The starting design was an 85-residue minibinder that sat with its β-sheet and second helix against a surface, formed mostly of loops, on a DNA-deoxyinosine glycosylase from Erysipelotrichaceae. All structures and binding effects described here were predicted by computation, and none was measured.

Target sequence: MVHKQEKVTHPFPPLCDSESRVLILGSFPSAVSREQGFYYANRTNRFWPVLSEVFEEEITDRAEFCHRHHLALWDVIASCTISGSSDASIHDAVPNPIADLVKDLPVKKIFTTGKLAYRLYERYIDCGIEVIGLPSTSSANARMSLEDLVSEYRKIRIYAEQKN

Starting binder sequence: MISEEEAKKVYLNYFKTVPELKSYELEGDKLKVQKEPDSYLVRGLISKDGDRFVLVVMVDKKTGKVIDHDVNGSQNVEDVEEAIQ

The predicted pose of the binder on its target:
Amino acid sequence: MVHKQEKVTHPFPPLCDSESRVLILGSFPSAVSREQGFYYANRTNRFWPVLSEVFEEEITDRAEFCHRHHLALWDVIASCTISGSSDASIHDAVPNPIADLVKDLPVKKIFTTGKLAYRLYERYIDCGIEVIGLPSTSSANARMSLEDLVSEYRKIRIYAEQKN
Amino acid sequence: MISEEEAKKVYLNYFKTVPELKSYELEGDKLKVQKEPDSYLVRGLISKDGDRFVLVVMVDKKTGKVIDHDVNGSQNVEDVEEAIQ
């Protein structure tokens, strides 16, 4: 049995600015997101539809939307090795420097998207900010309807709209 | 407008013909269809090298054409088998 190992690196920067209040983390960007150079790019993913409902507005420019609502986006993992042919076989993970990022930003709450992101966060990240795990927005997550996801993700808006 | 059963057939044909999916194998024959306003989301189990994944194929209700697909391993879903219940 031959296991093909491929080293993959997060190919784009965090989305943030000096007014970011909330940081939202996945585990590592999907192949589609890496190819397209932006977060949650696969058209089946419900992340953007969920945020559109949570903030009660249509999203036409995703980066502008995040800046205007004080949302930062990144992922827990900066680089890893994928053995075999599955993203489920993450090895040799190198985390992104989340603590360094948030040190210079007014981020007061961190959310992870899906349980893997939460577990990776708890394994690698210690930055003194409370993390809240949210369910995956993947279309494969059959346990959660769009309405269920909106209900869980509404927490993001609460912290995004809190004044310092 | 195509039916849910037609959407399942689209899923199966898509799996067989799309180069990105050639290295996977169908796992079982159970497909679950979720209705969306303009599309069907069709879910099924596939496997590669002993690992299981959920293949999601988004099918346009009017045309029967595939809009997009996604392959999700266990790290993106908590129970792969639950995805097709």

The binder's fourth strand ran alongside target Asn42 and Arg43, making hydrogen bonds that involved the backbone. From the third strand, Met58 rested on target Thr44, while Val54 and Val56 covered the target loop around Ser139 and Ala140. The second helix reached target Asp87, Lys115 and Arg143.

Round 1 tested D70R, and computed binding went down sharply. Asp70, on the binder's fourth strand, had rested against target Asn42; with arginine there, the binder could not be placed reliably. A long, positive side chain may have been a poor match for a target loop that already carried arginine.

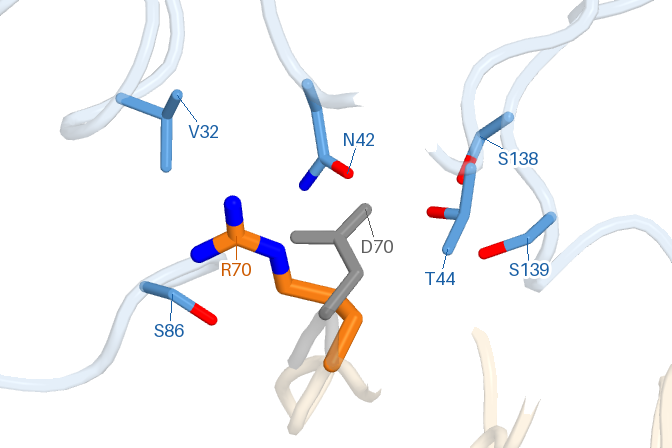
D70R near target Asn42, Thr44 and Ser139, with the old side chain in gray, the new one in orange and target residues in blue. Each close-up shows one of several predicted models, with close polar atoms joined by dashes; the text counts only contacts that most of the models share.

With L41Y in round 2, computed binding went up. Leu41, on the binder's second strand, had only grazed target Ser139. Tyrosine packed against target Thr44, Arg46 and Ser139 and hydrogen-bonded to the Thr44 backbone, suggesting that its ring and hydroxyl spanned a gap that leucine could not. Binder Glu36 also gained a hydrogen bond to the backbone of target Leu146, although binder Val54 left target Ala140 and binder Asn72 lost its bond to target Ser138. This variant became the working design.

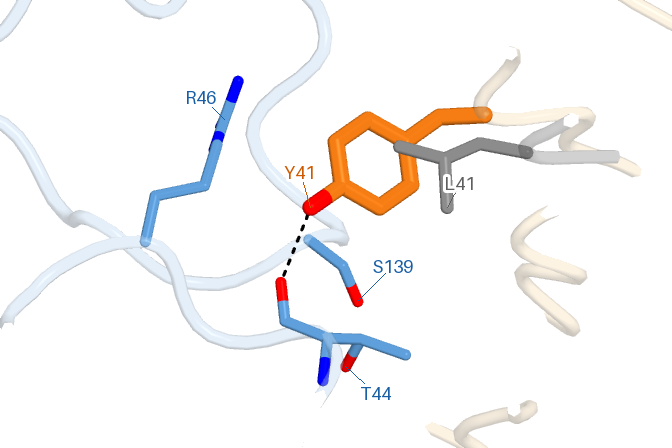
L41Y beside target Thr44, Arg46 and Ser139.

Round 3 combined R43K and R52W, which sent computed binding far down. On the second strand, the binder's Arg43 had hydrogen-bonded to the backbone of target Ser139 and lain against Ala142, whereas binder Arg52, on the third, had no consistent partner. The variant had no dependable placement. The shorter reach of lysine was a plausible cause, but the two mutations were not separated.

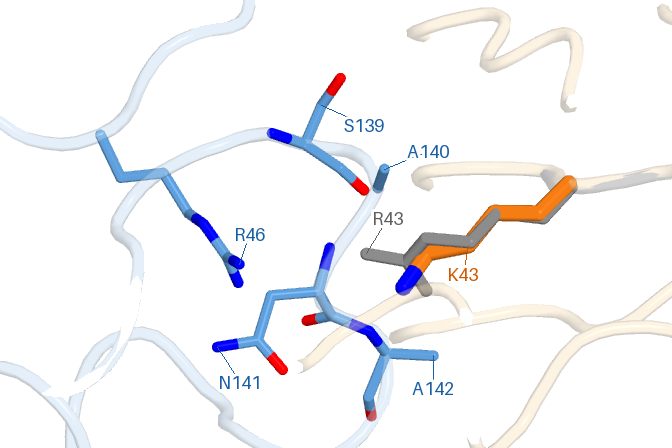
R43K, superimposed on the earlier design's pose, with target Arg46, Ser139 and Ala142.

In round 4, R43Y brought computed binding down steeply. Tyrosine kept the contacts with target Ser139 and Ala142 and removed a positive charge from beside target Arg46. The binder shifted, and its Asp79 gained a salt bridge to target Arg143. These seemingly favorable contacts did not explain the loss.

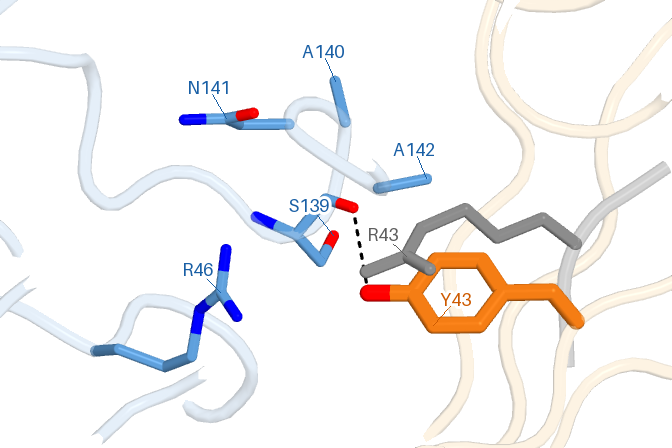
R43Y with target Arg46 and the loop from Ser139 to Ala142.

The mutation in round 5 was M58N, and computed binding dropped a long way. Binder Met58 had leaned on target Thr44, and its replacement left the binding arrangement uncertain. Asparagine, being shorter and polar, probably could not supply the close packing of a flexible, nonpolar methionine.

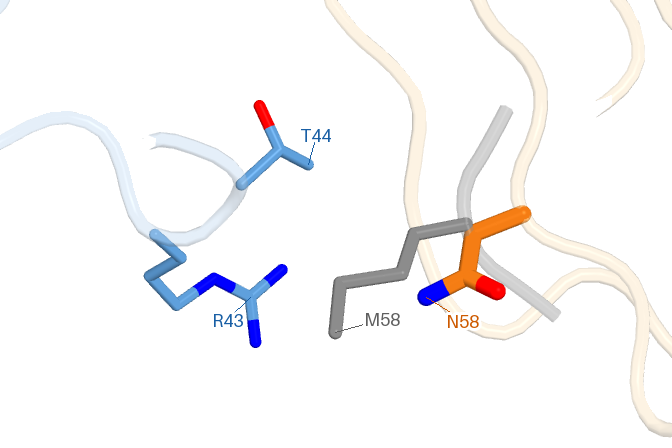
M58N next to target Arg43 and Thr44.

E36F and D51E were made together in round 6, and computed binding went down markedly. Glu36, on the binder's first strand, had formed a salt bridge with target Arg46, touched Ser145 and Leu146, and bonded to the Leu146 backbone. Binder Asp51, on the third strand, had met target Ser86. No reliable complex emerged. Phenylalanine could not reproduce glutamate's polar interactions, though either mutation may have contributed.

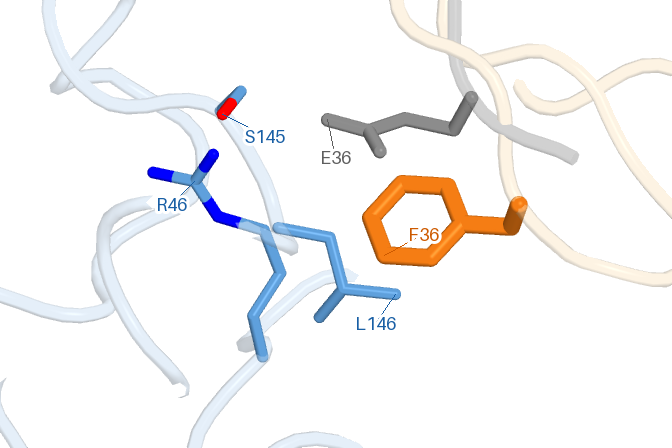
E36F with target Arg46, Ser145 and Leu146.

Round 7 introduced Y41E, with a large fall in computed binding. The ring that had joined target Thr44, Arg46 and Ser139 was gone, and the binder's position became unclear. Any attraction between glutamate and target Arg46 was apparently no substitute for aromatic packing.

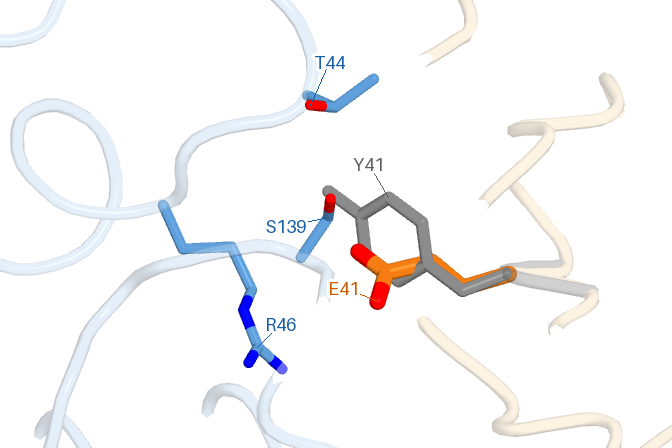
Y41E, superimposed on the earlier design's pose, near target Thr44, Arg46 and Ser139.

Q75I, in round 8, left computed binding about level. In the working design, Gln75 of the second helix only brushed target Ala88 and Leu116, and isoleucine made similarly faint contact with target Leu116 and Arg119, probably burying little surface. Binder Asn72 recovered its hydrogen bond to target Ser138, but the mutation was not kept.

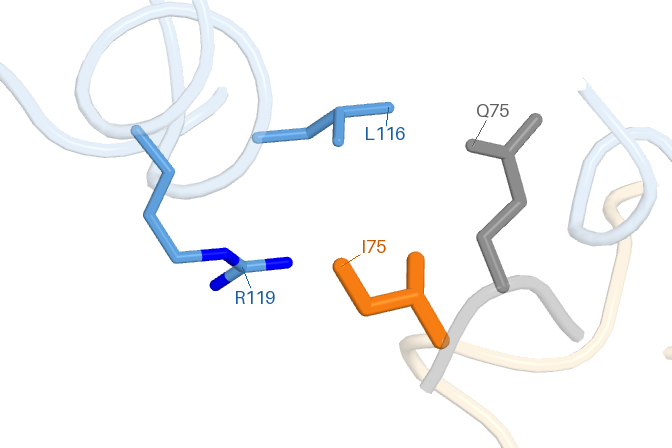
Q75I near target Leu116 and Arg119, with the old binder superimposed on the new pose.

When round 9 tried Q34K, computed binding went down heavily. Gln34, on the binder's first strand, had hydrogen-bonded to the backbone of target Met144, and the lysine variant found no convincing fit. Loss of the amide, or added positive charge near the target's arginines, could have been responsible.

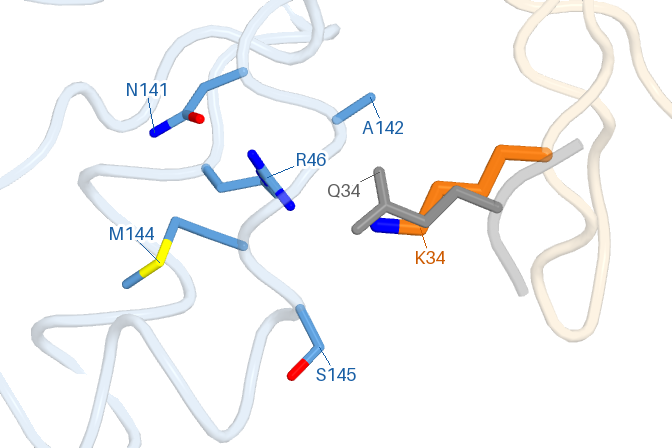
Q34K among target Arg46, Met144 and Ser145.

After D51I in round 10, computed binding was essentially unchanged. Binder Asp51 had lain against target Ser86, while isoleucine just reached target His3. The aspartate thus seemed dispensable, which cast suspicion on E36F in round 6 without isolating it. The working design still carried only L41Y.

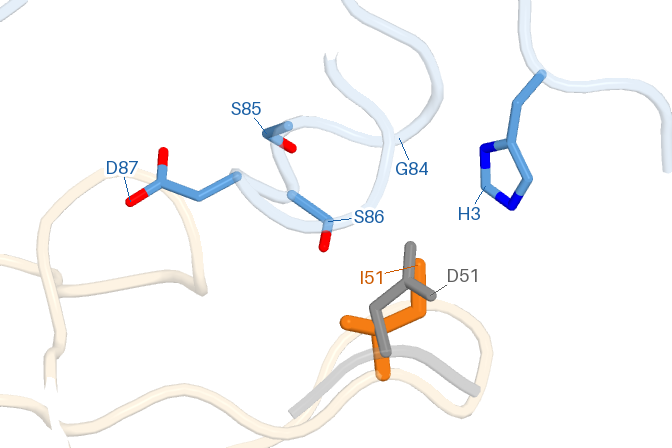
D51I with target His3 and the loop from Gly84 to Asp87.

Round 11 made the mutation N72E, and computed binding went down. Both side chains at this fourth-strand position touched target Ala140, but with glutamate the binder moved. Its Gln34 lost the hydrogen bond to target Met144, and its Glu36 lost the salt bridge to target Arg46, so the cost may have arisen elsewhere in the interface.

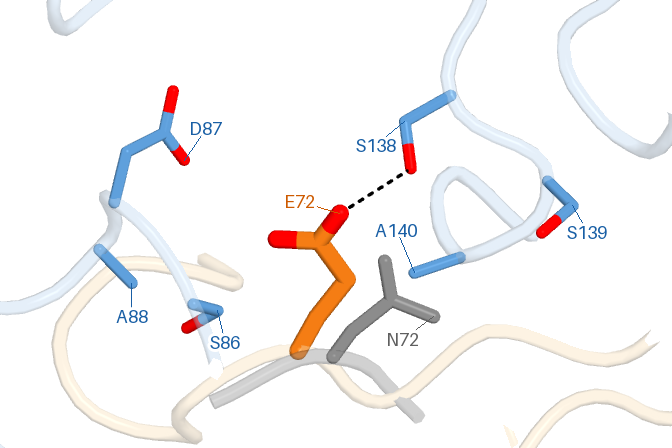
N72E near target Asp87, Ser138 and Ala140.

Round 12 paired Q75E with A83M, and computed binding went up. Both lay on the binder's second helix. Position 75 gave up its faint contacts with target Ala88 and Leu116. Binder Ala83 had scarcely reached target Ala140 and Ala142, whereas methionine settled against Ala142 and Arg143, and binder Asp79 gained a salt bridge to that arginine. The added packing was a likely contributor, although neither mutation was tested alone. Both joined L41Y in the working design.

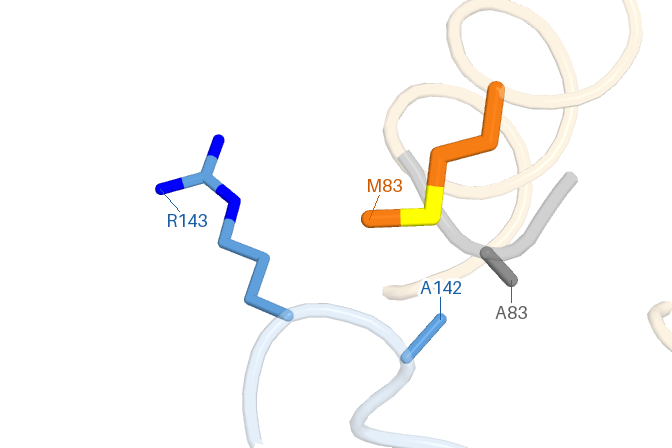
A83M beside target Ala142 and Arg143, with the old binder superimposed on the new pose.

Y41S followed in round 13 and drove computed binding far down. Serine kept none of tyrosine's contacts with target Thr44, Arg46 and Ser139, and binder Glu36 stopped packing against target Ser145 and Leu146. A restored bond between binder Asn72 and target Ser138 did not compensate. A hydroxyl seemed of little use without the ring to carry it to the target.

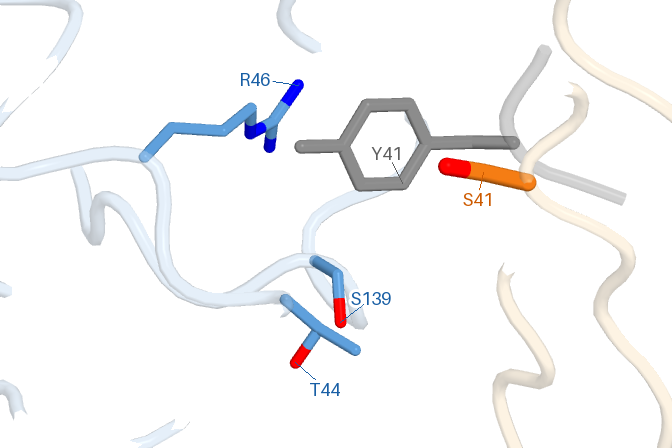
Y41S with target Thr44, Arg46 and Ser139.

In round 14, D68N lowered computed binding. Asp68, on the binder's fourth strand, had sat against target Arg43, while asparagine only skimmed target Asn42, Arg43 and Thr44. Since the side chains were nearly equal in size, the negative charge had probably helped hold the arginine close.

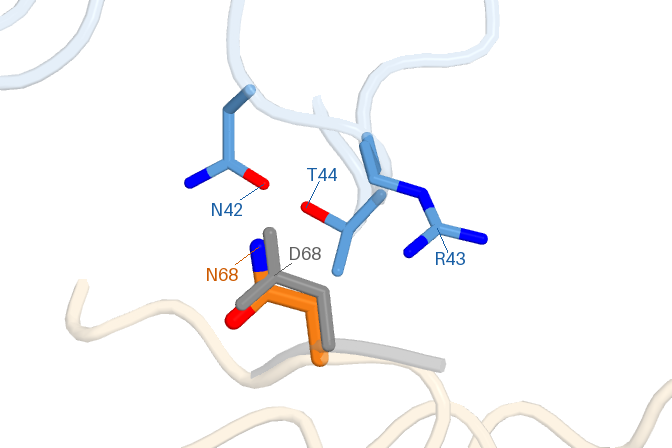
D68N alongside target Asn42, Arg43 and Thr44.

Round 15 tested N76F, and computed binding went up sharply. Asn76, on the binder's second helix, had touched target Ala140, but phenylalanine spread across target Ser136, Ser138, Ala140 and Asn141. Its broad ring appeared to suit a loop whose small side chains allowed a close approach. Binder Val54 and Val56 regained target Ala140, and binder His69 recovered its backbone hydrogen bond to target Asn42. In exchange, binder Glu36 lost its salt bridge to target Arg46 and its contact with Ser145, and binder Pro37 left target Leu146. N76F was added to the working design.

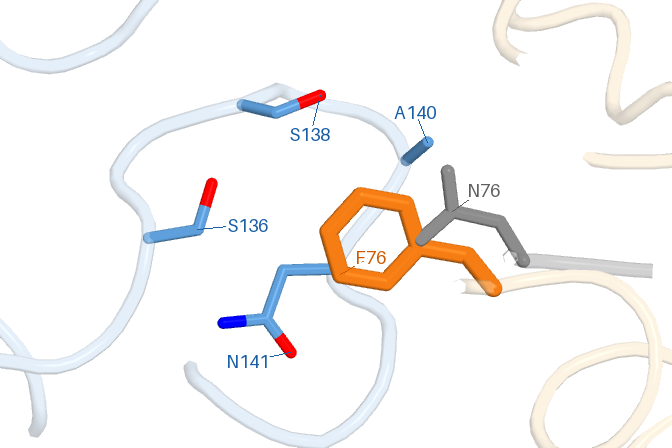
N76F with target Ser136, Ser138, Ala140 and Asn141.

Y41D and V56N, combined in round 16, took computed binding down steeply. Binder Asp41 held none of tyrosine's contacts, and binder Asn56 hydrogen-bonded to target Ser139 but no longer covered Ala140. Binder His69 and Asp70 both let go of target Asn42, with Asp70 moving to target Thr44, while binder Gln34 picked up target Ser145. The fall matched the earlier replacements of Tyr41, leaving the effect of V56N unknown.

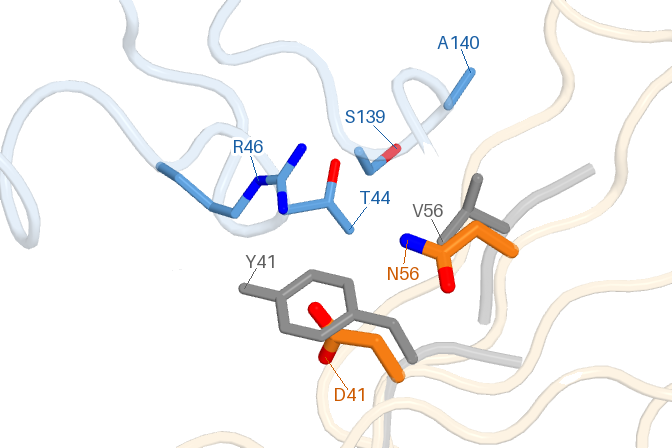
Y41D and V56N near target Thr44, Arg46, Ser139 and Ala140.

With F53H in round 17, computed binding stayed about the same. Phe53, on the binder's third strand, had rested on target Ser85 and Ser86, which histidine touched only lightly. Close packing there seemed to matter little, and the mutation was not carried forward.

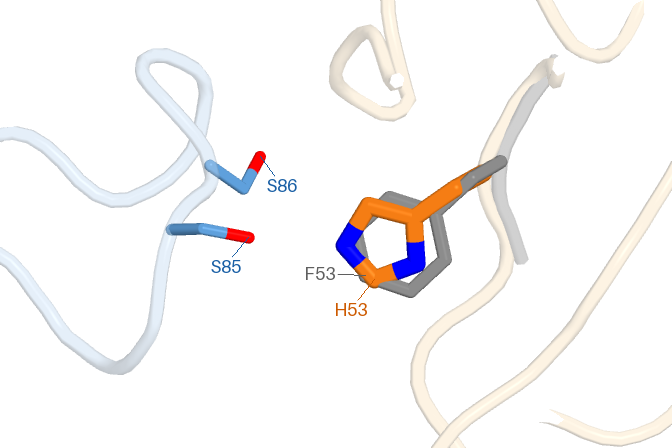
F53H beside target Ser85 and Ser86.

The best design overall carried L41Y, Q75E, N76F and A83M. Its computed binding was far above that of the starting design, and its interface was predicted with confidence.

Final binder sequence: MISEEEAKKVYLNYFKTVPELKSYELEGDKLKVQKEPDSYYVRGLISKDGDRFVLVVMVDKKTGKVIDHDVNGSEFVEDVEEMIQ

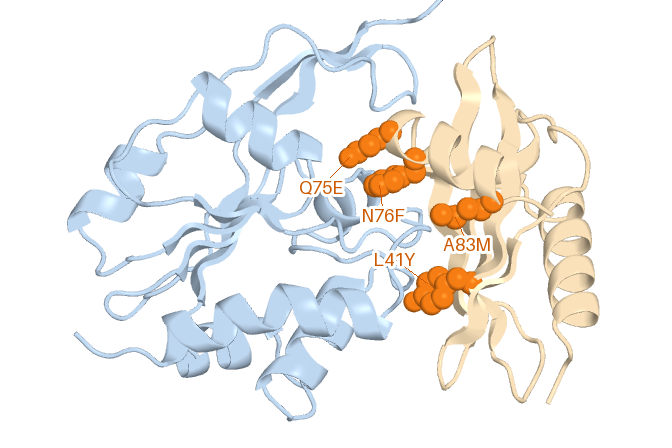
The whole final complex, with the target in pale blue, the binder in pale orange and the side chains changed from the start as orange spheres.

Taken together, the predictions favored a binder that gripped both the target's Asn42 to Arg46 segment and its loop from Ser136 to Ser145. Aromatic side chains gave the clearest gains: tyrosine at binder position 41, bridging the two regions with a hydrogen bond to the backbone, and phenylalanine at 76, covering the loop's small residues. Methionine at 83, favored in combination with Glu75, lay against target Arg143, which also paired with binder Asp79 and Glu82.

On the binder's sheet, the predictions favored keeping Gln34 and Arg43 for hydrogen bonds to the target backbone, Met58 for nonpolar packing, Asp68 and Asp70 beside the target's basic loop, a neutral Asn72, and probably Glu36. They disfavored small or acidic residues at 41, positive charge at 34 or 70, tyrosine at 43, asparagine at 58 or 68, and glutamate at 72. Binder positions 51, 53 and 75, facing the target's Ser85 to Ala88 loop, appeared more tolerant, as the single mutations tried there left computed binding about where it was.